# Nanobody substitutions against a Sphingobacterium Crp/Fnr family transcriptional regulator

Target, a Crp/Fnr family transcriptional regulator from Sphingobacterium: MKREKILLTDYLDSIFPLWEKEVPKFMDYIEEIKLETDEPLPSQRGDIYFVSSGAIAKYHKKIPKRYITPGELIMIKFDSKPLFFRALEDSCILLIQRRDLYQLANNYPVTIQLYDQLLARQEQAADFRELVLEMPKAERLEMFRSKFSTIIPLINRTELASYLGVSREYLRRLF

Starting nanobody, numbered sequentially rather than by an antibody scheme: DVQLQASGGGSVQAGGSLRLSCVASQNIFSFSYVGWYRQVPGSQRERVALIYERIISYAGSVEGRFTISRDNAKNSIYLQMNNLKPEDSAVYYCRARRGVSYWGQGTQVTVSS

Co-folded model of the target and the binder:
Amino acid sequence: MKREKILLTDYLDSIFPLWEKEVPKFMDYIEEIKLETDEPLPSQRGDIYFVSSGAIAKYHKKIPKRYITPGELIMIKFDSKPLFFRALEDSCILLIQRRDLYQLANNYPVTIQLYDQLLARQEQAADFRELVLEMPKAERLEMFRSKFSTIIPLINRTELASYLGVSREYLRRLF
Amino acid sequence: DVQLQASGGGSVQAGGSLRLSCVASQNIFSFSYVGWYRQVPGSQRERVALIYERIISYAGSVEGRFTISRDNAKNSIYLQMNNLKPEDSAVYYCRARRGVSYWGQGTQVTVSS
Repeated sequence: MKREKILLTDYLDSIFPLWEKEVPKFMDYIEEIKLETDEPLPSQRGDIYFVSSGAIAKYHKKIPKRYITPGELIMIKFDSKPLFFRALEDSCILLIQRRDLYQLANNYPVTIQLYDQLLARQEQAADFRELVLEMPKAERLEMFRSKFSTIIPLINRTELASYLGVSREYLRRLF
Repeated sequence: DVQLQASGGGSVQAGGSLRLSCVASQNIFSFSYVGWYRQVPGSQRERVALIYERIISYAGSVEGRFTISRDNAKNSIYLQMNNLKPEDSAVYYCRARRGVSYWGQGTQVTVSS
């Protein structure tokens, strides 16, 4: 098995243990995207992206909303507002296109159940920033470190302050 | 749809222990995070402890004395409270979040000096 797909296989095993038997062609449609530092992820509605290495930042109106690290998904709902994704470092992204998901579902109807589980897992991951923002400002950086210690050096201080809902000056005191 | 039922409160002398339980009507691991909060009349509800994925976070005032845990088989969230102080007296609420938050009805903890 190719190295880049091991994390995805482990991820699918954890959420849908019978995926390999039930959707045997799933891996055949996986494409690899390599991004250089600061390169935007060309994001399409309905496509599924999986981070196998590197780190991606998600923005809405220039405000960072989510950081995505290896082993995590990006799914863009059809009715979502425009979003911007940027590589924080050289990254390898696995892609399955919307068109191929439809073909899989036509041939293997259980693909709909797999898709629903992927979507539920993505929605759970989105709650982290809300959790951080509910905390006292003094505790937010340490909560962020507990999940994202390795990417902090890749995030400029203005961006991190915006994510944490604090001023840049306040953030400087927490470092 | 989602129901949380908290229990285990009561009265105890300072230095004592209590164990709070919260039973969920659905699989506890389906929530993005679970936790315990407390409220004294006239004050805002405050975080006591929470679990997000593998991350456990405590309020500074209870760290080292309280332990949060969950048990998927029993769909339950627990708060073990040791070395209780009068300042810990409050109504304790469990919380589970999946898109929106669901709250238990609360259980009173009273610590007398």

All structures and binding changes described here were predicted by computation, and none was measured.

## 1. Y52W

In the starting design, which served as the reference, CDR2 residue Y52 packed against the target's F128, L131 and K147. The tryptophan variant ranked worse. W52 kept F128 and L131 and reached A125 and D127, but lost K147, while the binder's G99 gained a backbone hydrogen bond to D127. The larger ring may have fitted less comfortably despite these additions.

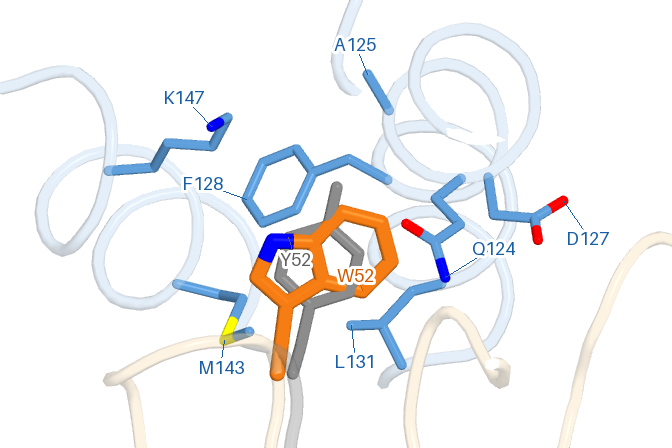
Y52W near target F128, L131 and K147, with the old side chain gray, the new one orange and target residues blue. Only one of the repeated predictions is pictured each time, with dashes for its possible hydrogen bonds; the text counts only contacts that most of the models share.

## 2. F29V

F29, in CDR1, only grazed the target's Q124. With valine there, computed binding was essentially unchanged. V29 remained peripheral, suggesting that the ring had contributed little. The binder's R97 gained packing on D127, and its Y33 lost a hydrogen bond to E134.

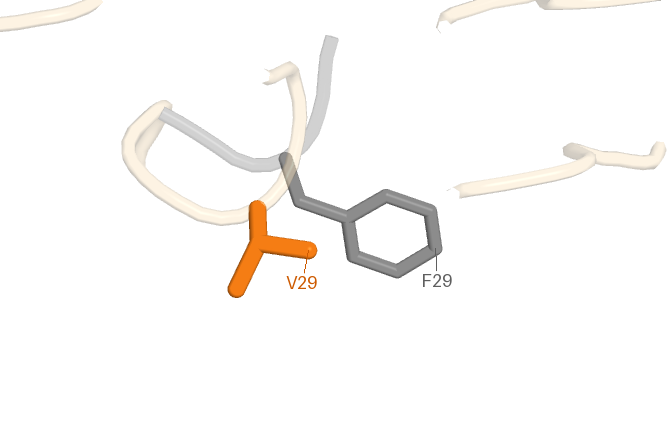
F29V, with no target residue close enough to be drawn.

## 3. F31Y/Y52S

F31 in CDR1 brushed target Q124, while Y52 lay against F128, L131 and K147. The modelled interface deteriorated sharply, leaving no reliable binding pose. Stripping the ring from a largely hydrophobic site was the likelier cause, although neither substitution was tested alone.

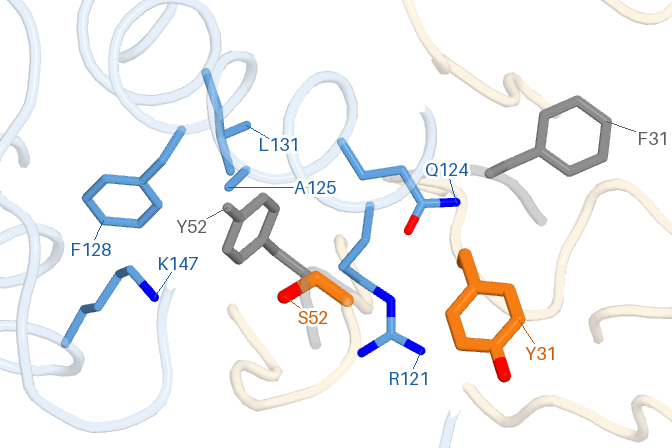
F31Y/Y52S laid onto the earlier design's pose, near target Q124, F128, L131 and K147.

## 4. Y33H/G99L

Y33 in CDR1 packed on target L131 and hydrogen-bonded to E134, and G99 in CDR3 scarcely met D127. This variant ranked about level with the reference. H33 retained L131 without the hydrogen bond, L99 reached E123, and the binder's R97 packed on D127. Either the bond mattered little or the new packing offset its loss.

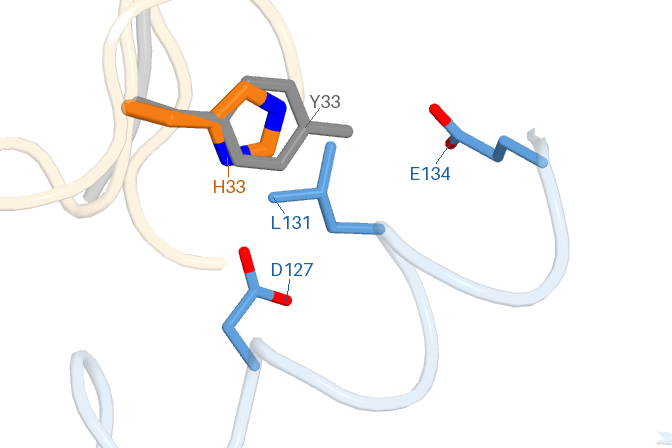
Y33H beside target D127, L131 and E134.

## 5. S32G

CDR1 residue S32 rested on the target's Q124 and D127 and hydrogen-bonded to the latter. Glycine left computed binding much as it was. G32 hardly touched either residue, but CDR3 may have compensated: R97 packed on E130, R98 formed a salt bridge with E123, and the G99 backbone bonded to D127.

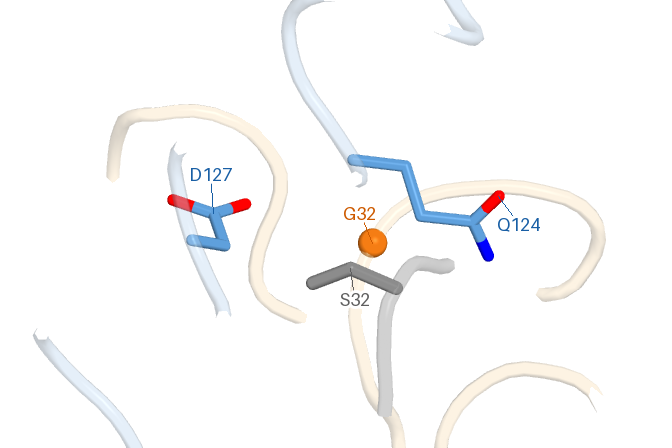
S32G beside target Q124 and D127.

## 6. I55Y

I55, in CDR2, packed against M143, S146 and K147 on a target helix. Tyrosine was strongly disfavored by the calculation, and the binder could not be placed with confidence. A long ring with a polar tip probably did not fit the space that isoleucine had filled.

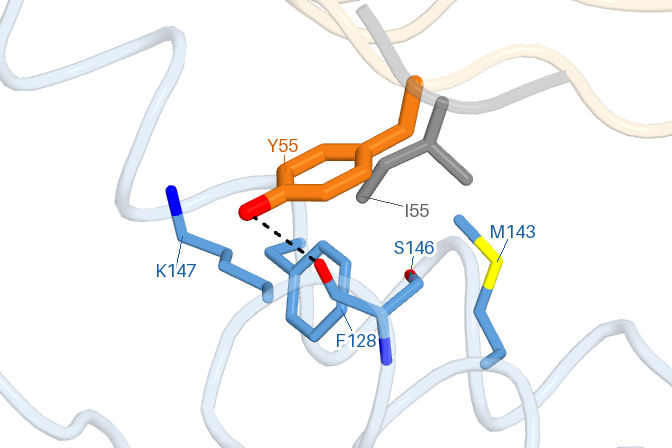
I55Y among target F128, M143, S146 and K147.

## 7. S32F/Y52F

S32 contacted target Q124 and D127, and Y52 contacted F128, L131 and K147. Making both phenylalanine had no clear effect on the ranking. F52 kept those partners and added D127, suggesting that the hydroxyl was dispensable. F32 only skimmed Q124, and Y33 lost its bond to E134, but the binder's F31 gained packing on target I15, A120 and R121. Gains and losses may have cancelled.

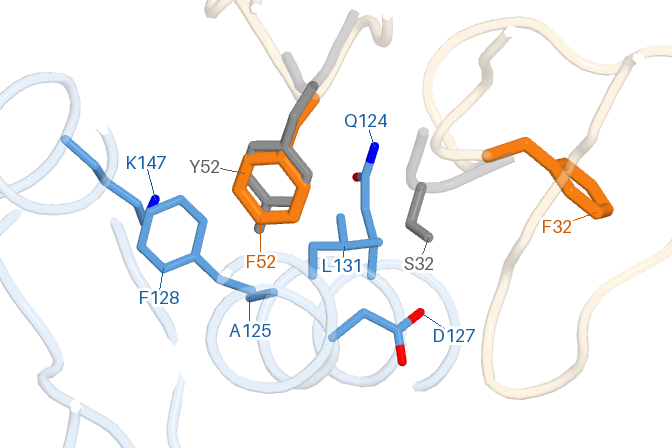
S32F/Y52F near target Q124, D127, F128, L131 and K147.

## 8. G99V

G99 in CDR3 made only glancing contact with target D127. The calculation was indifferent to valine. V99 came no closer to engaging the target, consistent with a position at the edge of the interface.

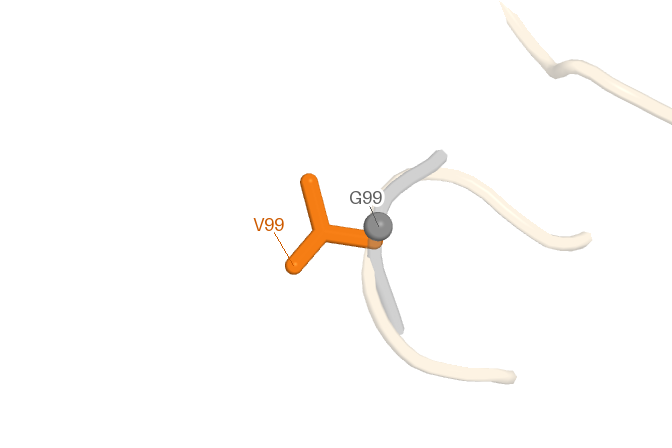
G99V, with no target residue near enough to be drawn.

## 9. S57I/R95L

S57 in CDR2 lightly touched the target's M135 and M143, and R95 in CDR3 formed a salt bridge with E134. The pair was predicted to destabilize the complex greatly, and no dependable pose emerged. Leucine could not preserve the salt bridge, and isoleucine may have crowded the methionines, but this variant could not separate the two effects.

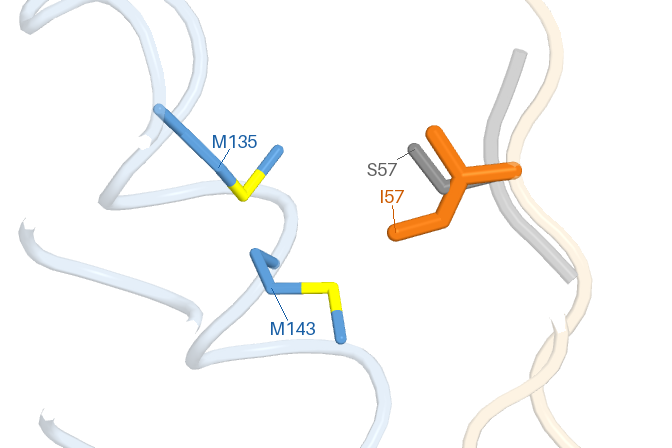
S57I, from the double substitution, near target M135 and M143.

## 10. S57I

Here S57, at the fringe of target M135 and M143, was replaced while R95 stayed. Computed binding fell steeply, again without a trustworthy pose. S57I was therefore sufficient for a large loss, leaving the cost of R95L unknown. Although methionines make a hydrophobic surface, there may have been too little room for a branched side chain.

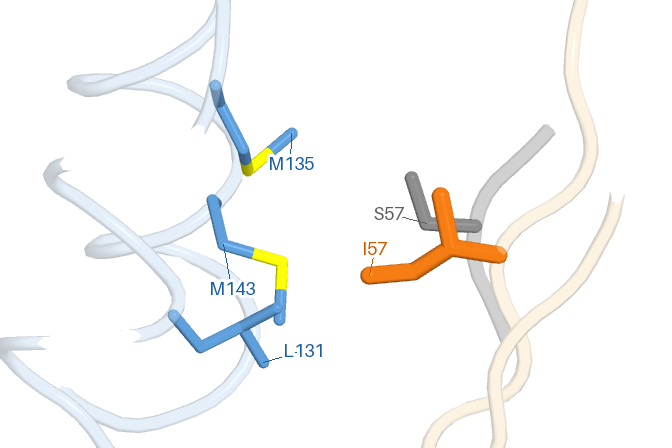
S57I near target L131, M135 and M143.

## 11. F29G/S30H

The CDR1 neighbors F29 and S30 each brushed target Q124. The modelled interface held roughly steady. G29 stayed marginal and H30 made no consistent contact, while the binder's R97 gained packing, and G99 a backbone hydrogen bond, on D127. Neither original side chain appeared essential.

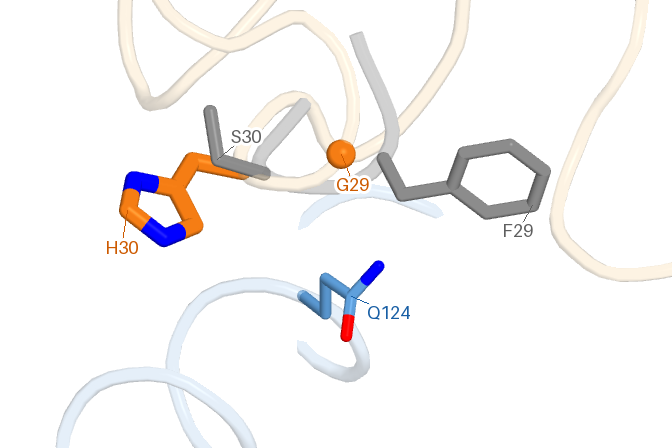
F29G/S30H near target Q124.

## 12. S32P/G99R

S32 packed on target Q124 and D127 and bonded to D127, which G99 barely reached. The variant ranked worse, and its pose was uncertain. Since glycine at 32 had been tolerated, losing the hydroxyl seemed an insufficient explanation. Proline may have distorted CDR1, or arginine may have disturbed CDR3.

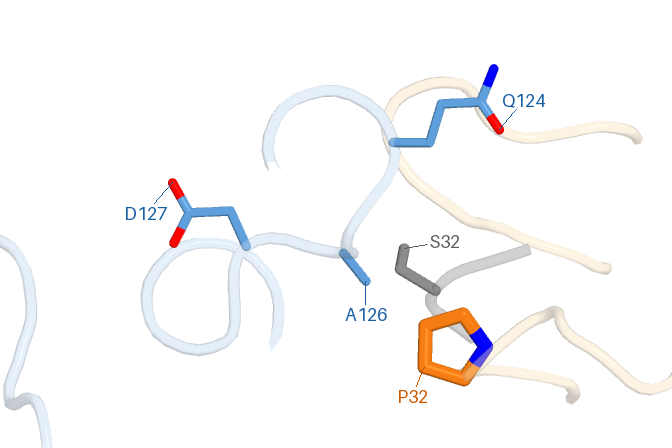
S32P near target Q124, A126 and D127.

## 13. Y33R/R97A

Y33 engaged target L131 and E134, and R97 in CDR3 formed salt bridges with D127 and E130. Computed binding dropped a long way, with no credible pose to inspect. The variant removed both a ring against L131 and a long side chain against the acidic helix face, so either loss could have been responsible.

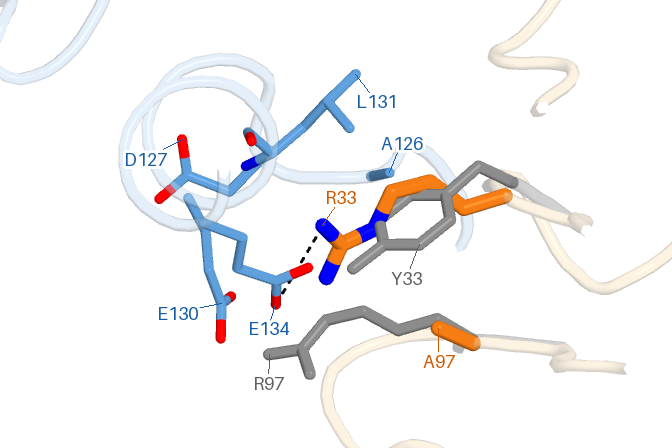
Y33R/R97A near target D127, E130, L131 and E134.

## 14. I55V

I55 sat against the target's M143, S146 and K147. Shortening it by one carbon was disfavored, though less severely than tyrosine, and the pose became unreliable. Valine may have underfilled the site. Together, the two substitutions suggested a narrow tolerance for size and shape.

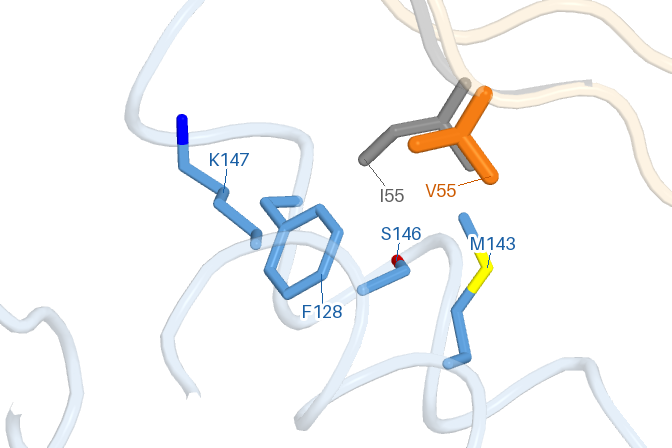
I55V among target F128, M143, S146 and K147.

## 15. F29S/Y52F

F29 lay at the margin near target Q124, and Y52 packed on F128, L131 and K147. The modelled interface improved, and this variant became the reference. S29 still only grazed Q124, while F52 packed on A125, D127, F128 and L131.

Dropping the hydroxyl may have suited this hydrophobic patch, but W52 had touched the same residues and ranked worse, so contacts alone did not explain the gain. Y52F had also been neutral alongside S32F, and neither substitution could take sole credit.

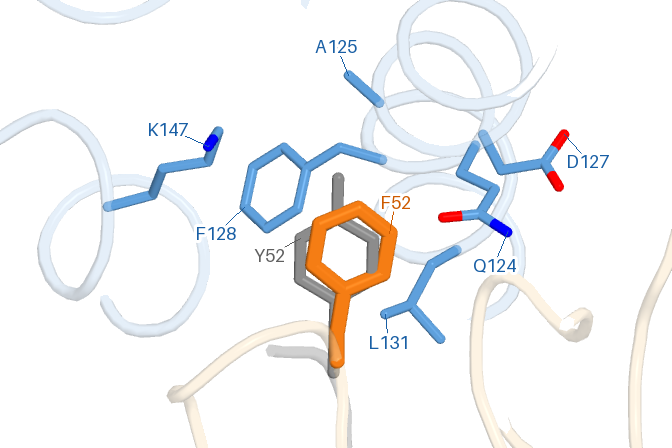
Y52F near target A125, D127, F128 and L131.

## 16. R97Y

In the F29S/Y52F reference, R97 formed a salt bridge with target E130. Tyrosine was predicted to stabilize the complex substantially and was carried forward. Y97 gave up the salt bridge and packed on D127. A ring lying against the helix may have been worth more than a flexible ion pair, since charged groups pay a price for shedding water.

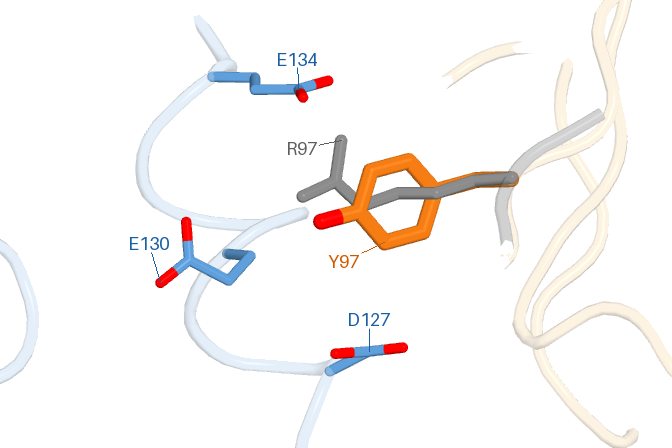
R97Y near target D127, E130 and E134.

## The final design and what the predictions favor

The best design, F29S/Y52F/R97Y, ranked far above the start and had a confidently predicted interface.

Final nanobody: DVQLQASGGGSVQAGGSLRLSCVASQNISSFSYVGWYRQVPGSQRERVALIFERIISYAGSVEGRFTISRDNAKNSIYLQMNNLKPEDSAVYYCRAYRGVSYWGQGTQVTVSS

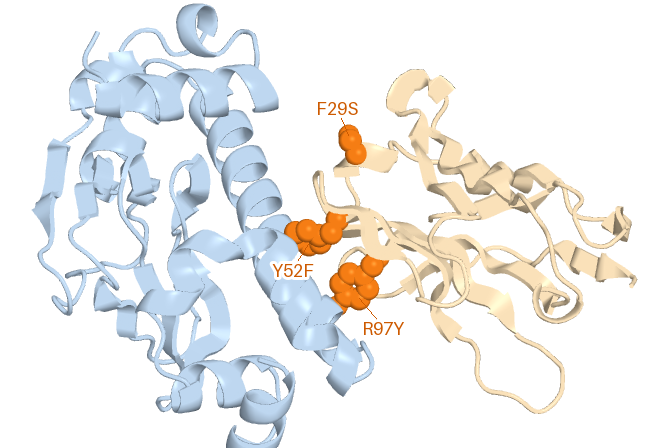
The final complex, with the target pale blue, the binder pale orange and the side chains that differ from the start as orange spheres.

The modelled interface centered on the target's helical surface from Q124 to E134. The binder's F52 packed on A125, D127, F128, L131 and K147, with Y33 and L50 also covering L131. Nearby, I55 met M143, S146 and K147, and S57 packed on M143. The predictions favor phenylalanine at 52 (alongside S29), isoleucine at 55 and a small serine at 57. They argue against tryptophan at 52, probably serine there too, valine or tyrosine at 55, and isoleucine at 57.

At 97, the calculation preferred aromatic packing on target D127 to a salt bridge, the largest gain from a single substitution. Other salt bridges persisted, from binder R47, R95 and E53 to target E139, E134 and K147 respectively, although their individual value was not established. E53 also stayed close to the like-charged target E72.

The edges were more forgiving. The backbones of binder S29 and S30 hydrogen-bonded to Q124, S32 bonded to D127 and Y33 to E134, yet these positions and 99 each accepted some substitutions. The combinations S32P/G99R and Y33R/R97A were exceptions to avoid. Overall, the predictions favor aromatic rings against D127, F128 and L131, with closely sized side chains beside M143.